# A minibinder on the surface of bacterial HU

The starting design was a 66-residue minibinder, two helices joined by a loop, lying across the helices and strands of a bacterial HU family DNA-binding protein. All structures and changes in binding described here were predicted by a computational model, and none was measured.

Target sequence: MDNNAVVNELSKSMGRDAKDIAALLDGITAIMREKLSAMDSIAIPGFGTFEPIKEDERIQNDLSTGKRLLLPPEITVQFKSSALLRRKISDL

Starting sequence: SEEERERLKKELREAAREFAETMEEGVVIPIPGSKDGAAIREIDDFLKRALKALLKIAALYLKSAS

Here is the predicted structure of the unmutated complex.
Amino acid sequence: MDNNAVVNELSKSMGRDAKDIAALLDGITAIMREKLSAMDSIAIPGFGTFEPIKEDERIQNDLSTGKRLLLPPEITVQFKSSALLRRKISDL
Amino acid sequence: SEEERERLKKELREAAREFAETMEEGVVIPIPGSKDGAAIREIDDFLKRALKALLKIAALYLKSAS
Repeated sequence: MDNNAVVNELSKSMGRDAKDIAALLDGITAIMREKLSAMDSIAIPGFGTFEPIKEDERIQNDLSTGKRLLLPPEITVQFKSSALLRRKISDL
Repeated sequence: SEEERERLKKELREAAREFAETMEEGVVIPIPGSKDGAAIREIDDFLKRALKALLKIAALYLKSAS
């Protein structure tokens, strides 16, 4: 299901215009980006938690090429699903 | 009906797979202060895909609840 299909389904379920749903999703995305960039976690009860993980600047040896790589400080996003969500999916 | 239940299970399994694939792909957020529009767009695309998959999962759960 593509992005337009998800927006249209929400529009039908909520009785709201698809443009309003798309704008809401854009706003939620911006808030999530801001929180994760500030190292704040985003917990969704029953589903799980988006956790930012900061990796410090480091030098990595590339074993396949023998080159030394300078890896800049980065923030990656990891999602840890709840046991409840995993149980519901497994029961399918 | 059983046909509707099986269809919902298939759709839910597909939505869960899409979410898992998005999270395995991951995203790198550059250090604050960057004005790199491509990096910002990449983060937004990642978050939209993840959010879309989660909402699809939630919607399918609502349909399965009678």

The binder's first helix rested F19 and M23 on target F50 and F79. In the loop, I29 formed a backbone hydrogen bond with target I75. The second helix laid a row of leucines along a largely hydrophobic surface, while its D44 and K48 formed salt bridges with target R33 and D26, respectively.

Each candidate was made from, and compared with, the best design up to that point, called the working design.

## The hydrophobic face

The first candidate combined Y61F and L62K in the second helix. Y61 had leaned on target K88, and L62 had no lasting partner. By the model, the pair was more likely to bind, and both swaps were kept. F61 reached target F47 and L85 as well as K88, while K62 grazed target S13. Losing the hydroxyl may have suited the ring to these nonpolar neighbours, although neither swap was tested alone.

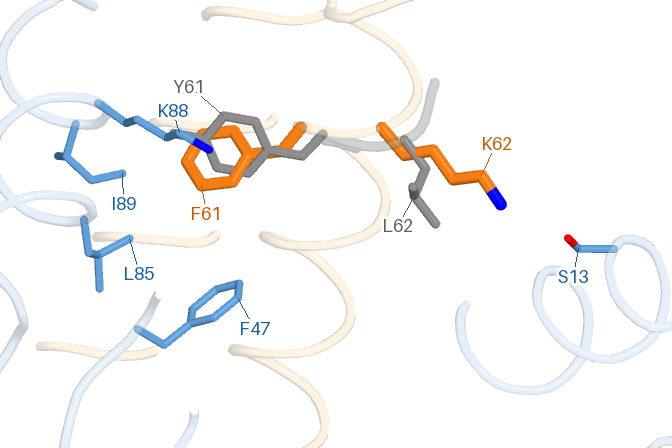
Y61F and L62K near target S13, F47, L85 and K88, with old side chains gray, new ones orange and target residues blue. Dashes in these pictures mark polar contacts in a single prediction; some don't hold up in repeat predictions, and the text doesn't count them.

F19M and L51H altered both helices, where F19 had met target F50 and F79, and L51 target L25 and I28. This candidate was predicted to be far less likely to bind and was dropped. The model could not place it reliably on the target. Removing an aromatic ring, putting polar histidine in a greasy patch, or both may have undermined the interface.

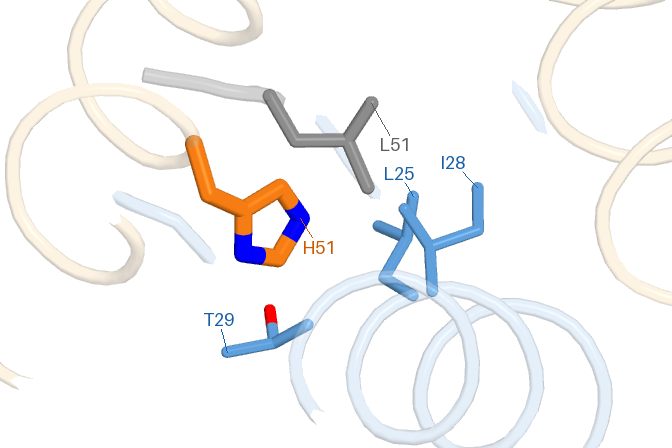
L51H beside target L25, I28 and T29.

Next came L47F and L54H in the second helix. L47 had touched target T29, M32, R33 and L36, and L54 target F50. The modelled chance of binding hardly moved, so both leucines stayed. F47 on the binder added target V77, while H54 shifted to target I44 and F47. Binder M23 and I29 lost target V77, so gains and losses may have cancelled.

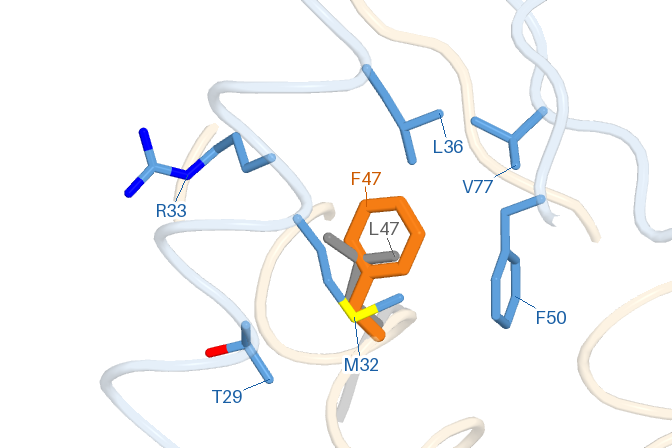
L47F among target T29, M32, R33, L36 and V77.

## Around the ends of the target chain

K52H replaced a second-helix lysine that only brushed target N3, V6 and L25. The model found binding about equally likely, and the swap was not kept. Histidine settled against target V6, apparently too small a gain to matter.

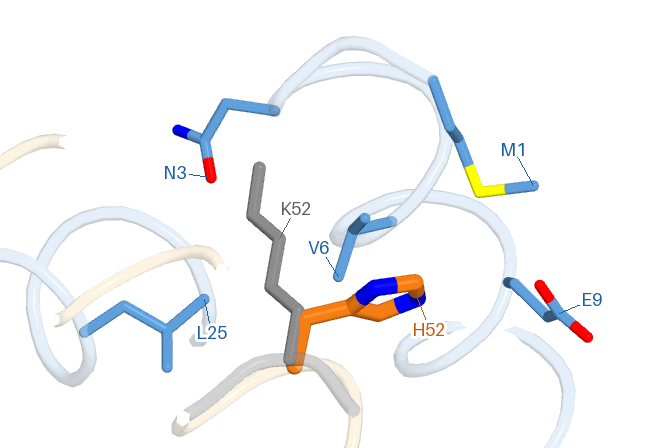
K52H near target N3, V6 and L25.

Further along that helix, A59I enlarged an alanine that had no consistent contact with the target. Binding became far more likely by the model, and I59 entered the working design. It lay against target M1, V6 and E9. The branched hydrocarbon probably filled space beside the target's first helix that a methyl group could not reach.

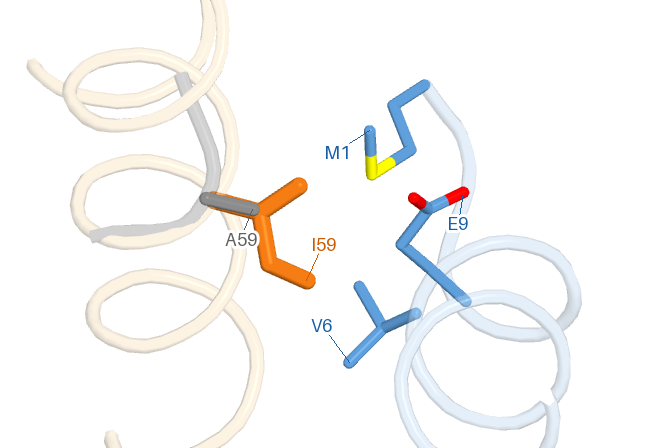
A59I facing target M1, V6 and E9.

R13A and K52E removed two positive charges: first-helix R13 had rested on target L92, and K52 on target N3. The resulting design was less likely to bind, according to the model, and was set aside. A13 lost touch with the target, and E52 only skimmed target V6. The lost contact or a carboxylate beside nonpolar residues could have been responsible.

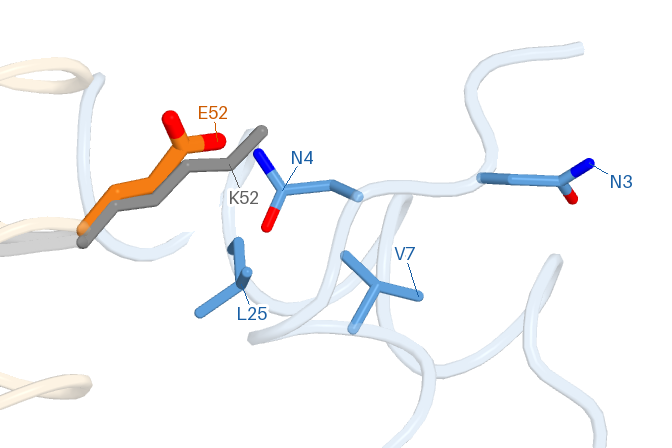
K52E near target N3, N4, V7 and L25.

K52F then put an aromatic ring in place of the lysine lying against target N3. The predicted likelihood of binding was essentially unchanged, and lysine remained. The ring touched target N3, V6, V7 and L25, so the contacts do not explain the lack of benefit.

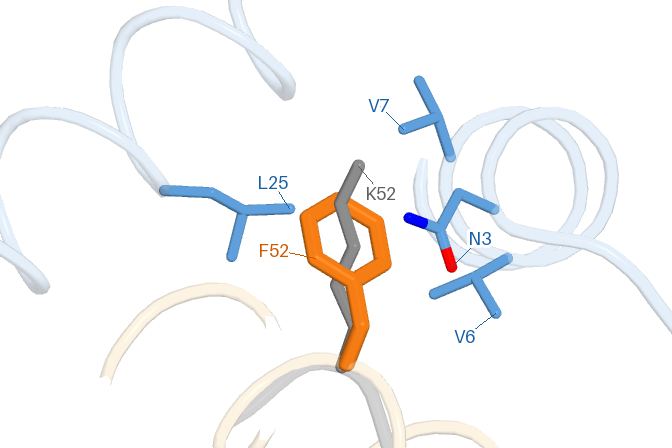
K52F beside target N3, V6, V7 and L25.

Toward the binder's C-terminus, I57M was paired with S64L. I57 had contacted target F47, while S64 had no regular partner. The model judged this candidate more likely to bind, and both swaps were carried forward. M57 only grazed target F47, and L64 target L92, but binder L54 and F61 now both met target F47. The benefit may have come indirectly, through repacking around that ring.

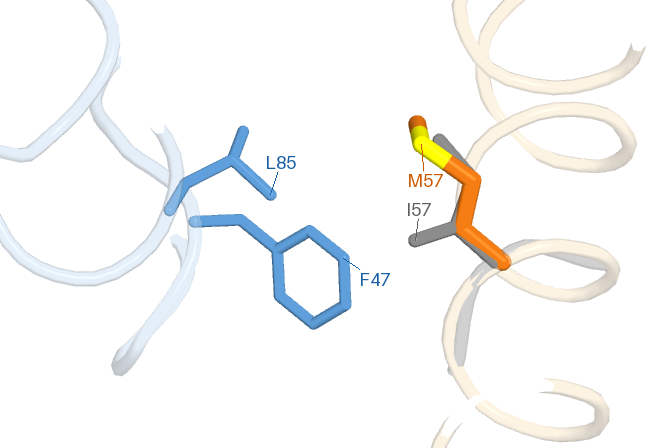
I57M near target F47 and L85.

Another candidate joined E11I in the first helix with K52Q. E11 had lightly touched target M1, and K52 sat against target N3. Predicted binding became less likely, and neither swap was retained. The new side chains made much the same contacts as the old, offering no direct explanation, although binder I31 in the loop lost target K54, P73 and E74.

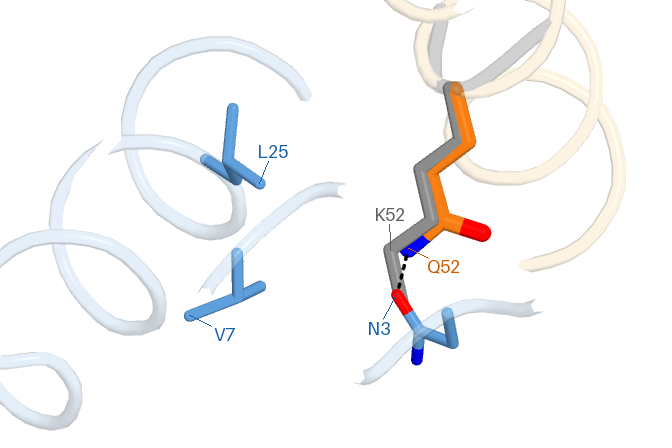
K52Q near target N3, V7 and L25.

K52I and I59M changed the lysine beside target N3 and the isoleucine on target M1, V6 and E9. By the model, the candidate was about as likely to bind as the working design, which stood. I52 added target V6, and M59 exchanged target M1 for L10. Position 59 seemed able to accommodate more than one sizeable hydrophobic side chain.

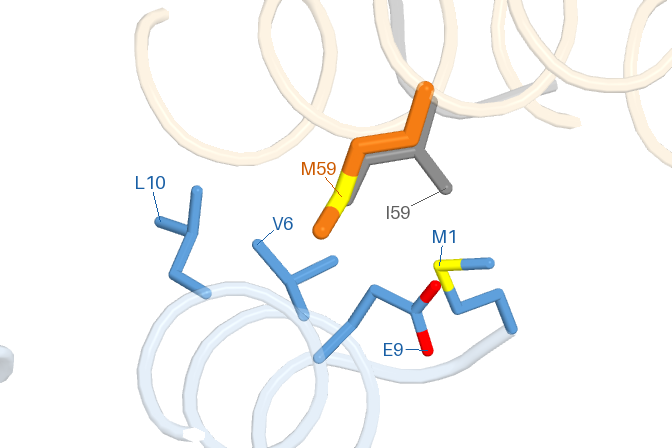
I59M facing target M1, V6, E9 and L10.

R13V removed an arginine that lay on target L92 and hydrogen-bonded to its backbone. This made no real difference to the computed chance of binding, and arginine stayed. Valine scarcely reached target L92, suggesting that the hydrogen bond at this chain end contributed little.

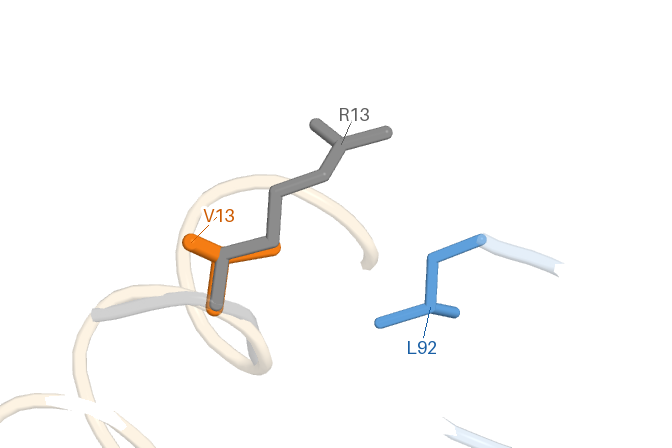
R13V beside target L92.

## Along the second helix

I43A was tried together with K52F. I43 had leaned on target R33, and K52 on target N3. The pair made binding more likely in the model and joined the working design. A43 still touched target R33, while F52 spread over target N3, V6, V7 and L25. In the loop, I29 regained target L36 and V77, and P32 met target S37. Since K52F alone had been neutral in an earlier design, the smaller residue at 43 may have let the loop settle, but I43A was never tested separately.

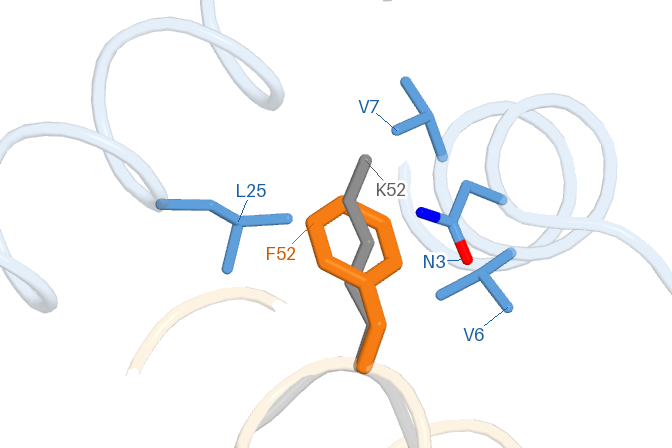
K52F among target N3, V6, V7 and L25.

K56I replaced a lysine lying along target M1, D2 and V6. Binding was predicted to be about as likely as before, and the swap was left out. Isoleucine kept target M1 and V6, so it probably supplied the same kind of nonpolar contact as the lysine's carbon chain.

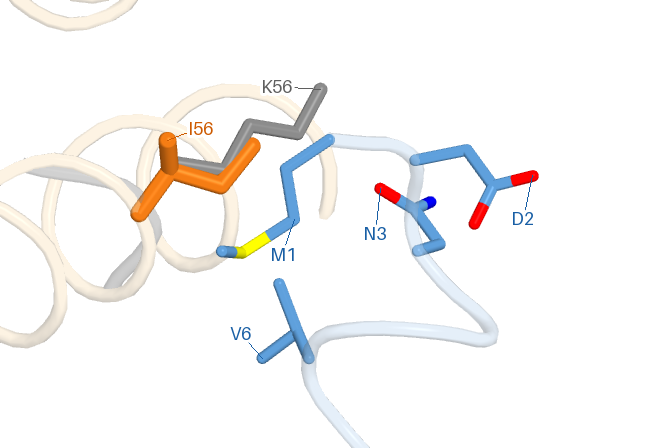
K56I near target M1, D2, N3 and V6.

R13K and D44E each preserved a charge. R13 had touched target L92, while D44 had contacted target T29 and formed a salt bridge with target R33. The model saw little change in the chance of binding, and neither was adopted. K13 still met target L92, and E44 traded target T29 for A30 while keeping the salt bridge, which may explain the tolerance.

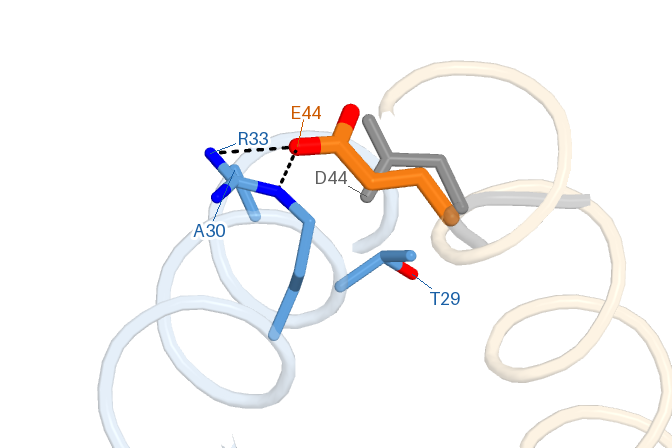
D44E beside target T29, A30 and R33.

## The first helix and the loop

R13K appeared again with T22V, pairing the position beside target L92 with a threonine that had no stable target contact. This candidate was neither more nor less likely to bind, by the model, and was passed over. K13 kept the arginine's partner and V22 found none, so the interface apparently changed little.

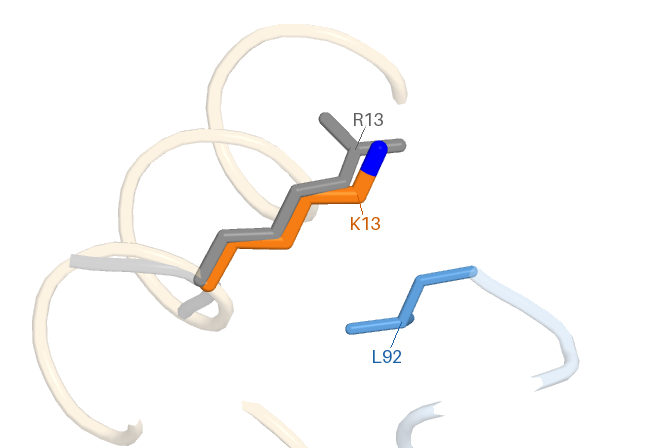
R13K next to target L92.

I29Y and P32L both fell in the loop. I29 had nestled against target L36, S37, I75 and V77, and P32 against target S37. The model rated the candidate far less likely to bind, and it was discarded. Y29 kept the backbone hydrogen bond to target I75 but lost target L36 and S37, while L32 still touched target S37. Tyrosine may have been too bulky, or losing proline may have loosened the loop.

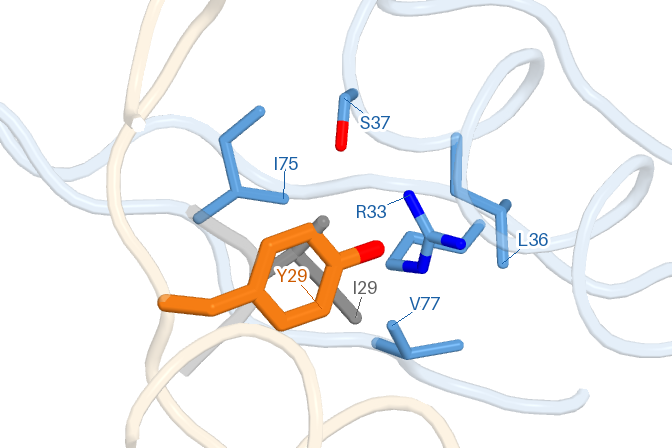
I29Y among target L36, S37, I75 and V77.

V27G was combined with D44E. V27 had only skirted target I75, T76 and V77, whereas D44 had engaged target T29 and R33. The computed likelihood of binding held level, and the working design was retained. G27 stayed in glancing contact, and E44 added target A30 with its salt bridge intact. The valine side chain probably contributed little.

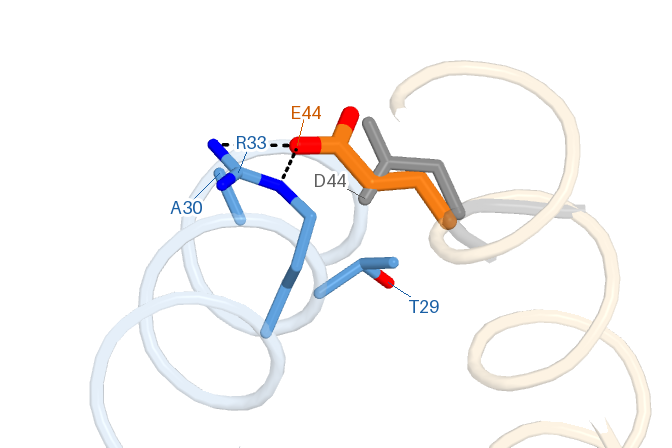
D44E facing target T29, A30 and R33.

## What the HU surface asks of a binder

The best design overall carried I43A, K52F, I57M, A59I, Y61F, L62K and S64L. By the model, it was far more likely to bind than the starting design, and its interface was predicted with confidence.

Final sequence: SEEERERLKKELREAAREFAETMEEGVVIPIPGSKDGAAIREADDFLKRALFALLKMAILFKKLAS

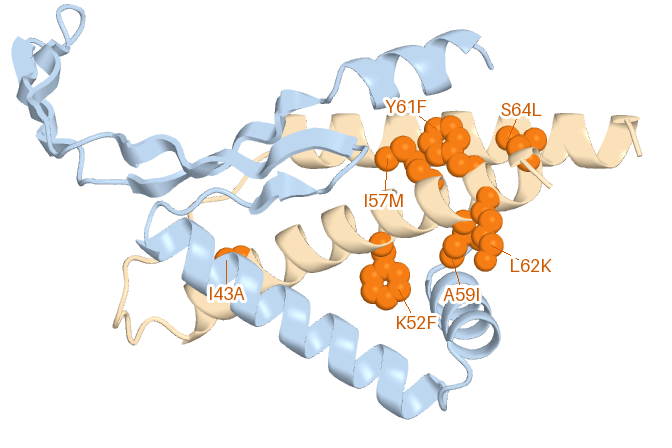
The whole final complex, with the target pale blue, the binder pale orange and side chains that differ from the start as orange spheres.

The predictions favored a broad hydrophobic face: binder F19 and M23 on target F50 and F79, leucines at binder positions 47, 51, 54 and 55, and binder F61 against target F47 and L85. The clearest single preference was for a substantial nonpolar side chain at binder position 59, beside the target's first helix. Phenylalanine at binder position 52 was favored only in company with alanine at 43.

In the binder's loop, the favored arrangement had I29 paired with the target's strand and proline at 32. Either acidic residue at binder position 44 could partner target R33, and binder positions 13, 27 and 56 tolerated some change. The predictions disfavored F19M with L51H and I29Y with P32L most strongly, and also the pairs placing glutamate or glutamine at 52, although none of these losses could be assigned to a single swap.